# Nanobody mutations against a ribonuclease P protein

The target is the ribonuclease P protein component from Marispirochaeta.

Target sequence: MRKSPTSLSRDERLRRRGDITSLFAAGKSVSGGALRLVYRSNGSDTSRLLVTLRRKFGTAVERNRARRLVKEAYRIQKSNIRSGYDIGFVVYQKSMSYTETAEAMLSLLKRAGLYEN

Starting nanobody, numbered sequentially: QVQLQESGGGLVQPGGSLTLSCAASGYTFSSYDNGWFRQAPGKENEGVAAILSDGSKTTYADSVKGRFTISRDNAKDTVYLRMNSLKPEDTAIYYCASLDIRDGDLIITEYWGQGTQVTVSS

The predicted pose of the binder on its target:
């Protein structure tokens, strides 16, 4: 059994503080209530993902689950998402199912013009 | 109690200039990155400019590059947005925000001001 072609590598993770600040403070934003998408062109062929949460989101277990769900939904859809963007999701709603997370993400990606068929 | 207070907004003709100020209190301002954001009626909130806590890096939205300049004065706990060559599409409520980006799985703490109106109209 081989890994999915949608696996996230280290290069696909947005990690540097300056890059994160630039994304949030100079990027475009769309919100759906449960999830907020911020995005900014990064000038490369590779998109980078950040998943974060609102202040006082919940317990460590709840935070880890929320991040895992969003990362997994992104990973599965990755081949349909435009490359060359820094992309951030802020999770607001606790206790979403995978399906709810994936639907919220898809809606935001379409509104942002980042989703390709 | 964290407070961010914007000032300097107003009505200006196209091609004009304004400088916005944001005074911070109730926290260690020099430890936070800062940004300016704007929201026009019926539109989503968008980032305009960012500056790191030590002032070492600035970033701008493409729509304002070359026209707007962000700066900060950590001795005065204040961040500024100098806006030149203003256009009608710059009309919005402008918000100052402070960002605390934590290590690891990155919880972003955001503090926001109440906003100041900028109107660019002939």
């Amino acid at each position: 059994m081989r890994k999915s072609p949608t696996s996230l590598s280290r290069d696909e993770r947005l990690r540097r503080r300056g890059d994160i600040t630039s994304l949030f403070a100079a990027g475009k934003s769309v919100s759906g209530g449960a999830l907020r998408l911020v995005y900014r062109s990064n000038g490369s062929d590779t998109s980078r993902l950040l998943v974060t949460l609102r202040r006082k989101f919940g317990t460590a277990v709840e935070r880890n689950r929320a991040r895992r769900l969003v990362k997994e939904a992104y990973r599965i859809q990755k081949s349909n998402i435009r490359s060359g963007y820094d992309i951030g999701f802020v999770v607001y709603q606790k206790s979403m199912s995978y399906t709810e997370t994936a639907e919220a993400m898809l809606s935001l990606l379409k509104r942002a013009g980042l989703y390709e068929n | 109690q964290v407070q961010l207070q914007e000032s300097g907004g107003g009505l200006v003709q196209p091609g004009g200039s304004l400088t916005l100020s944001c005074a911070a209190s109730g926290y260690t301002f020099s430890s936070y990155d800062n940004g300016w954001f704007r929201q026009a009626p019926g539109k989503e909130n968008e980032g305009v400019a960012a500056i790191l806590s030590d002032g070492s890096k600035t970033t701008y939205a493409d729509s304002v590059k070359g026209r707007f300049t962000i700066s900060r004065d950590n001795a005065k706990d204040t961040v500024y947005l100098r806006m030149n060559s203003l256009k009608p599409e710059d009309t919005a409520i402008y918000y100052c925000a402070s960002l605390d980006i934590r290590d690891g799985d990155l919880i972003i703490t955001e503090y926001w001001g109440q906003g100041t109106q900028v109107t660019v109209s002939s």

All structures and binding outcomes here are computer predictions, not measurements.

## S31T

Adding S31T to the binder should leave binding about the same. Either side chain at this CDR1 position only grazes target R17, so the extra methyl has little to engage. The starting design remains the parent sequence.

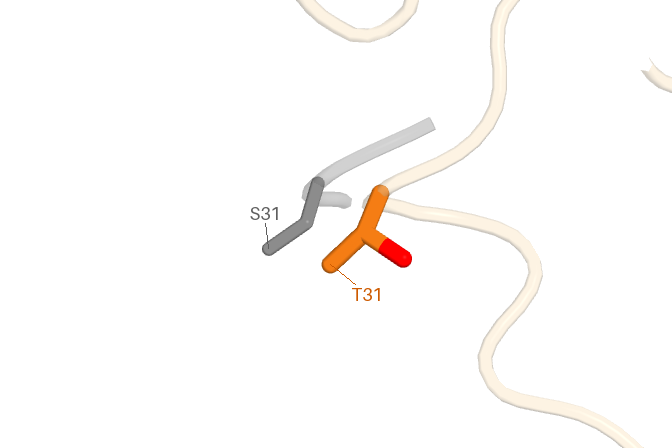
S31T, with no target residue near enough to draw; close-ups show old side chains in gray, new ones in orange and target residues in blue. Only one of the repeated predictions is pictured each time, with dashes for its possible hydrogen bonds; the text goes by what most predictions agree on, which may be fewer bonds.

## I107W + T109Q

When introduced into CDR3, I107W + T109Q is predicted to impair binding. In the parent sequence, I107 skims target T52, L53 and R63, and T109 rests on target R55. The mutant cannot be placed reliably, leaving the cause unclear.

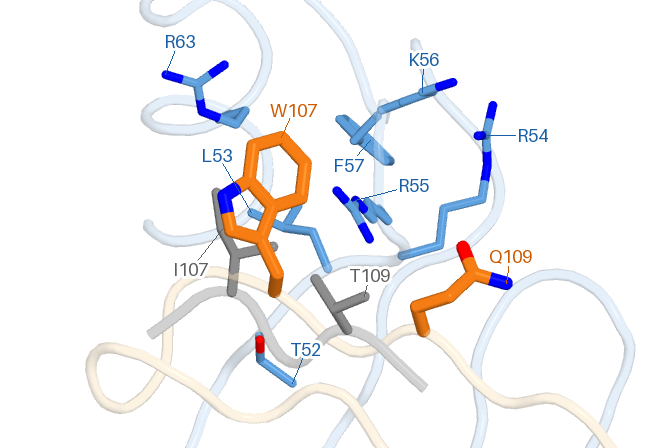
I107W + T109Q with target T52, L53, R55 and R63.

## L52I + E110D

According to the prediction, L52I + E110D makes the binder worse at holding the target. CDR2's L52 lies against the target helix at G18 and T21, and CDR3's E110 forms a salt bridge with target R36. The mutant's position is uncertain, and neither mutation can be singled out.

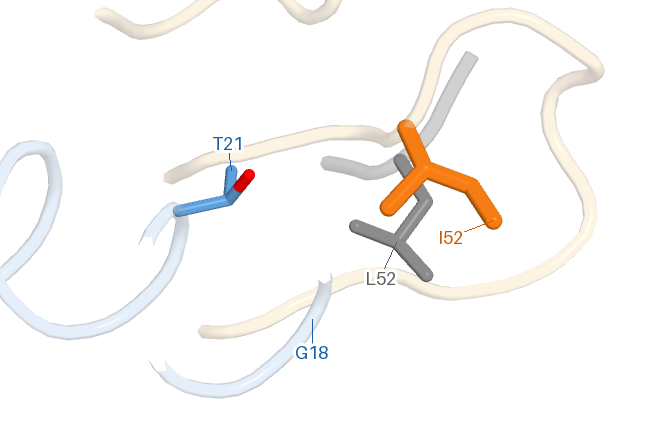
L52I with target G18 and T21.

## K57R

Where K57R is made, predicted affinity climbs. This CDR2 residue keeps its salt bridge to target D19 and now also touches target G18, probably because arginine's broad guanidinium group covers more of the helix. Binder L99 and I101 gain contacts with target T21 and R17, respectively. This mutant becomes the parent sequence.

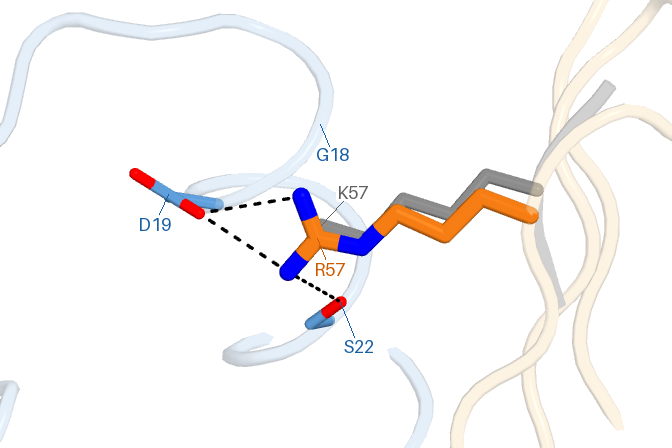
K57R with target G18, D19 and S22.

## L99W + D105N

Adding L99W + D105N should make binding weaker. In CDR3, residue 99 moves from target T21 to F24, and N105 keeps a backbone hydrogen bond to target R67 but lacks the charge for the salt bridge. Binder R57 also loses its pairing with target D19.

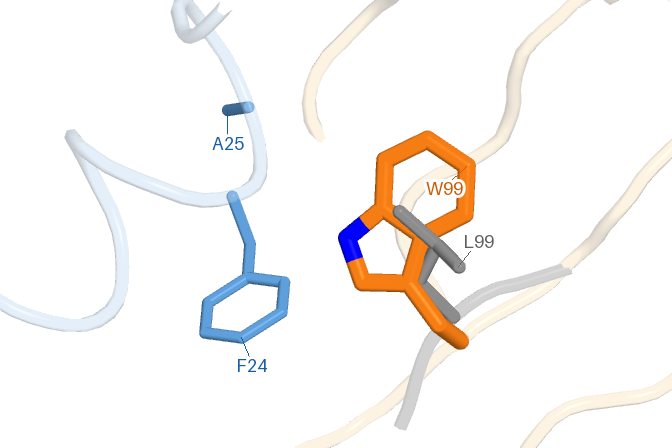
L99W with target F24 and A25, the old binder laid onto the new pose.

## N34S + L99E

In this binder, N34S + L99E is expected to impair binding severely, and no dependable complex emerges. CDR1's N34 only brushes target A25, whereas L99 sits against target T21. Burying a carboxylate in place of leucine is a plausible cost, though not separable from N34S.

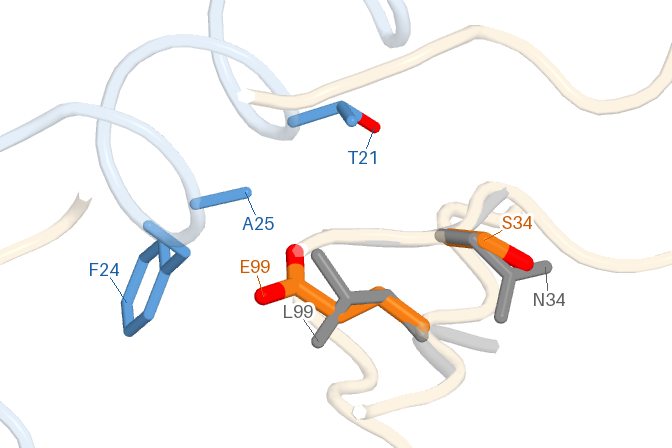
N34S + L99E laid onto the earlier pose, with target T21, F24 and A25.

## G35S + D105E

The prediction is that G35S + D105E weakens the binder's hold. CDR1 residue 35 stays marginal to target A25, while E105 loses aspartate's bonds to target R67 despite having the same charge. Binder R57 and T59 also lose their links to target D19 and S22.

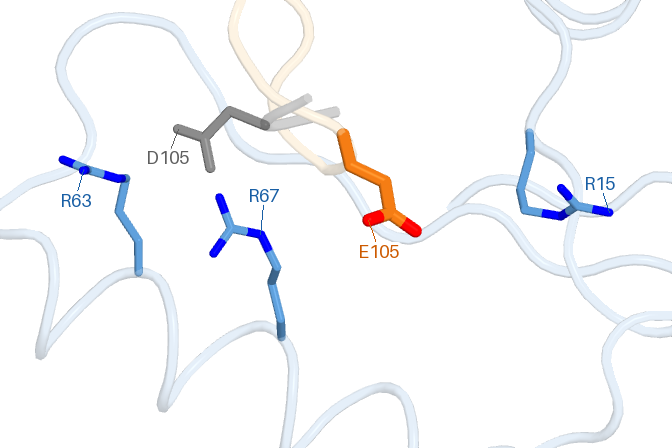
D105E with target R15, R63 and R67.

## I107S

With I107S, modelled affinity slips. Isoleucine lightly touches target T52, L53, R63 and R67; serine no longer reaches the arginines, and binder I101 loses target R17. In this loop, the smaller side chain seems to give up surface without gaining a hydrogen bond.

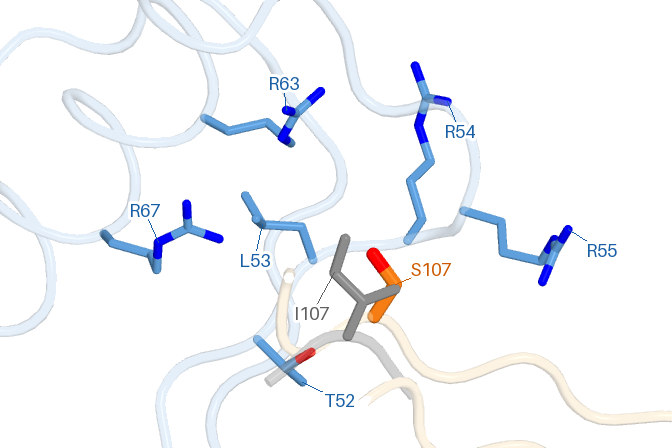
I107S with target T52, L53, R63 and R67.

## L99F + I101L

Adding L99F + I101L should loosen binding. F99 leaves target T21 for F24 and A25, while L101, also in CDR3, keeps target I20 but trades R17 and T21 for T52. The loop's backbone bonds shift from target T52 to L53, suggesting that it seats differently.

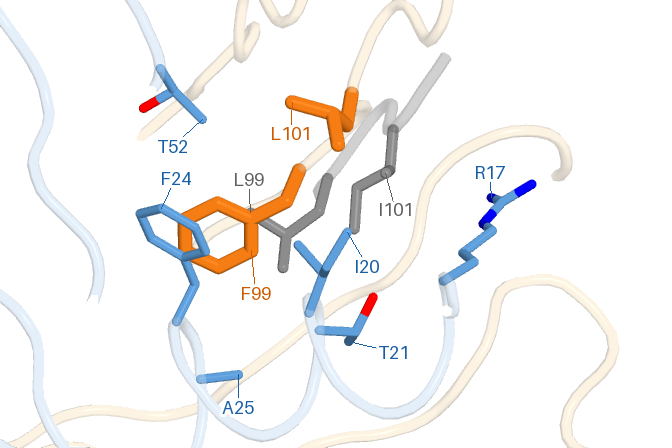
L99F + I101L with target R17, I20, T21, F24, A25 and T52.

## I101L + D105Y

When introduced together, I101L + D105Y has little predicted effect on binding. L101 retains only target T21. Y105 gives up target R67 but leans on I20 and bonds to T52 through its backbone. New backbone bonds from binder L106 and I107 to the target strand may offset the losses. The parent sequence is unchanged.

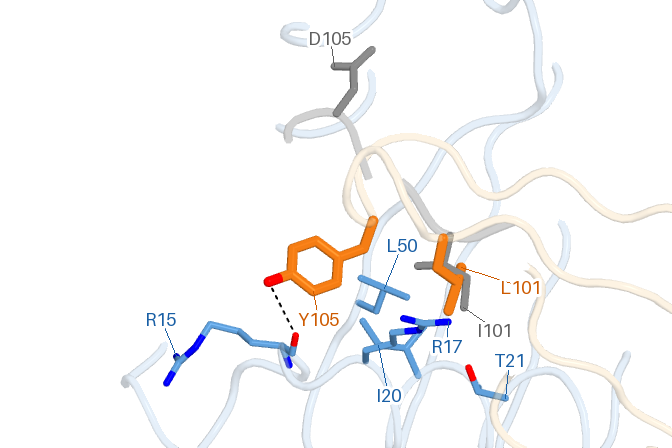
I101L + D105Y with target R17, I20, T21 and L50, the old binder laid onto the new pose.

## L99P + L106K

According to the prediction, L99P + L106K makes the binder far worse at holding the target, with no trustworthy arrangement. The CDR3 leucines had covered target T21 and L50. Proline may distort the loop, and lysine adds positive charge near an arginine-rich surface; either could contribute.

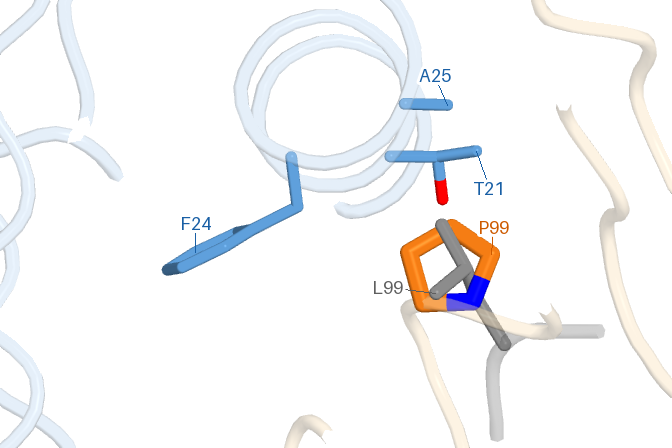
L99P with target T21, F24 and A25.

## D33E + D105E

Where D33E + D105E is made, computed affinity falls sharply and the binding mode becomes uncertain. CDR1's D33 had paired with target R17 and hydrogen-bonded to T21, while D105 had engaged target R67. Both charges survive, so the added length is the likely problem at one or both sites.

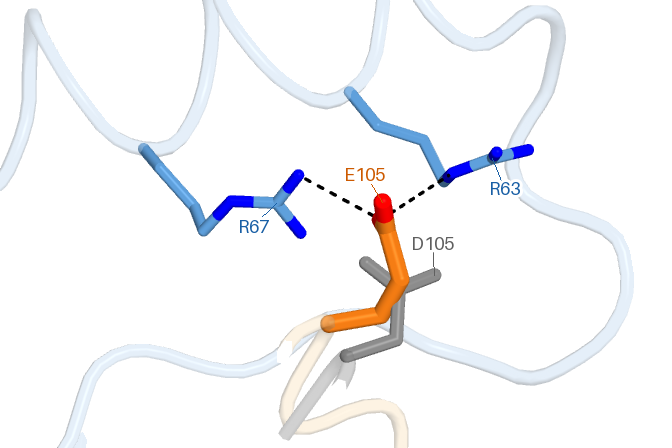
D105E with target R63 and R67.

## S31Y + E110L

Adding S31Y + E110L should make little difference to binding. Y31 keeps the backbone hydrogen bond that S31 now makes to target R17, which needs no particular side chain. L110 loses the salt bridge to target R36, suggesting that this pairing is dispensable. Neither mutation is kept.

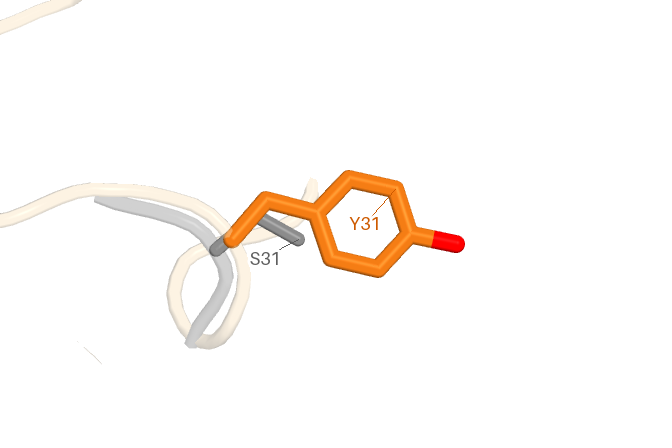
S31Y, with no target residue near enough to draw.

## L106G + E110D

Introducing L106G + E110D is predicted to impair binding. D110 still pairs with target R36, but G106 loses leucine's contact with target L50 and the backbone bond to T52. In this setting, the loop appears to get nothing in return.

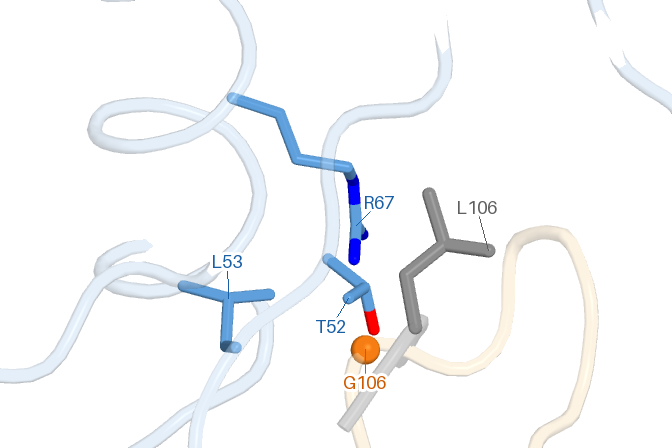
L106G with target T52, L53 and R67, the old binder laid onto the new pose.

## L99W

By the prediction, L99W alone leaves the binder with a poorer hold. Tryptophan again swaps target T21 for F24, while binder D33 loses its hydrogen bond to T21 and framework F37 loses target A25. The ring probably disturbs the fit along the helix, and could account for the earlier L99W + D105N result.

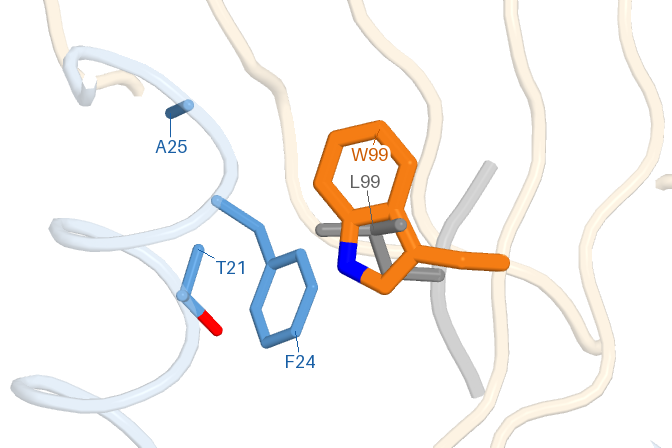
L99W with target T21, F24 and A25.

## D105G + L106G

With D105G + L106G, predicted affinity climbs greatly. The salt bridge to target R67 and the contact with target L50 disappear. Instead, the backbones of G105, G106 and I107 hydrogen-bond to target T52, and G106 also bonds to R67.

Adjacent glycines probably let CDR3 bend closer to the target strand. Since L106G fared worse alongside E110D, the benefit may depend on the pair. This mutant becomes the parent sequence.

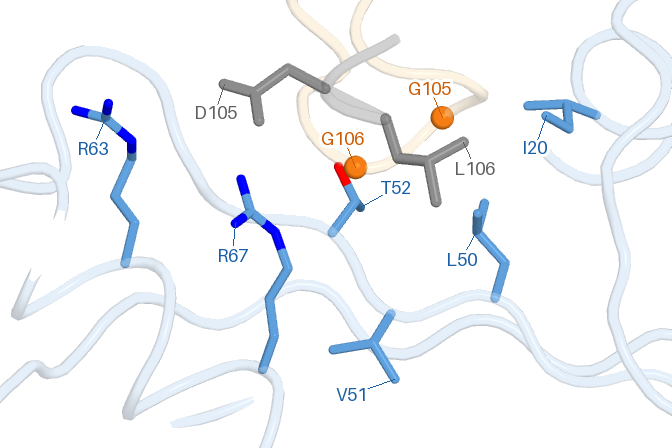
D105G + L106G with target L50, V51, T52 and R67.

## I107S + T109D

Adding I107S + T109D should make binding tighter. S107 keeps the backbone bond to target T52 and adds hydrogen bonds to R63 and the R55 backbone. Where T109 simply rested on target R55, D109 forms a salt bridge, bonds to its backbone and touches R54. Binder I108 also pairs backbones with target L53.

An acid suits this basic target loop. I107S alone was unfavorable earlier, so its new role may rely on the glycines, on D109 or on both. Both mutations join the parent sequence.

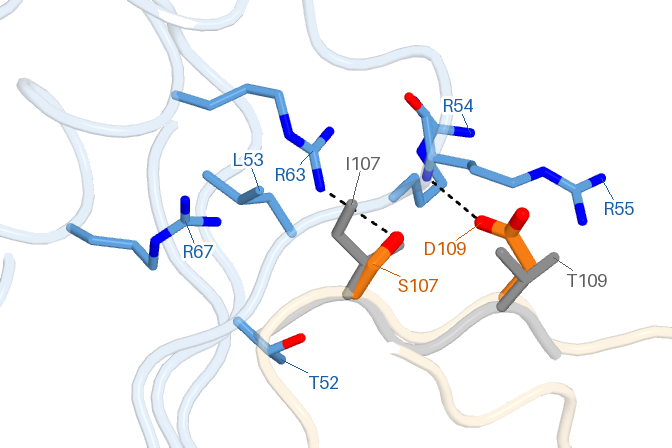
I107S + T109D with target T52, R54, R55 and R63.

## R102Q

When introduced into CDR3, R102Q leaves predicted binding essentially unchanged. Glutamine replaces a like-charge approach to target R55 with a hydrogen bond, but binder D109 loses its contact with target R54. These effects may cancel, and R102 stays.

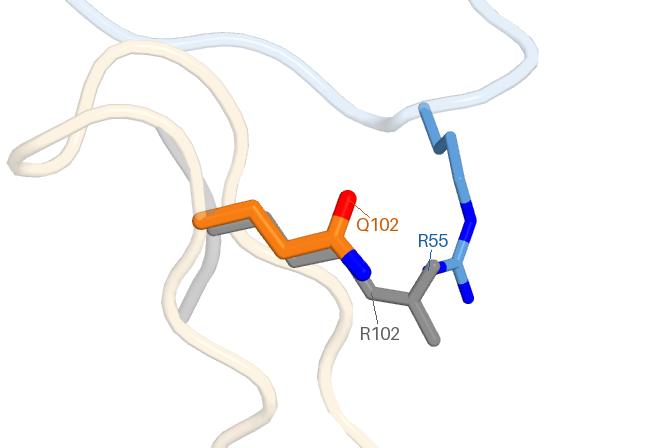
R102Q with target R55.

## The final design and what the target favors

The best design carries K57R + D105G + L106G + I107S + T109D. It is predicted to bind far better than the starting nanobody, with a confidently modelled interface.

Final sequence: QVQLQESGGGLVQPGGSLTLSCAASGYTFSSYDNGWFRQAPGKENEGVAAILSDGSRTTYADSVKGRFTISRDNAKDTVYLRMNSLKPEDTAIYYCASLDIRDGGGSIDEYWGQGTQVTVSS

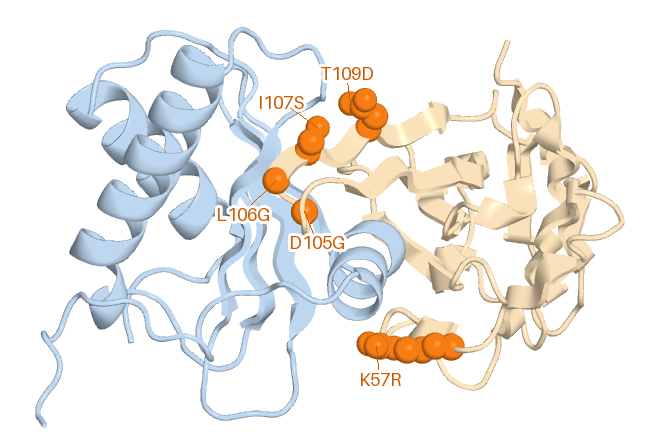
The final complex, with the target in pale blue, the binder in pale orange and side chains that differ from the start as orange spheres.

Along the target helix from R17 to A26, the predictions favor binder R57 opposite D19 and retention of D33 opposite R17 and T21. Aliphatic L52, L99 and I101 cover target T21. Framework F37 meets target F24 and A25, and framework E44 pairs with target R111, though neither binder position is varied here.

At the target's T52–L53 strand, they favor a flexible CDR3 that bonds through its backbone, with glycines at both 105 and 106. In that setting, a small polar residue at 107 together with an acid at 109 suits target R63 and R55. Binder positions 31 and 102 look tolerant, and the salt bridge from 110 looks optional.

The main thing to avoid is a change at binder L99: every mutant with an aromatic, glutamate or proline there is predicted to bind worse. Mutants containing D105E, D33E or E110D also fare worse, although each is seen only in combination, so conserving charge is no guarantee of conserving the predicted fit.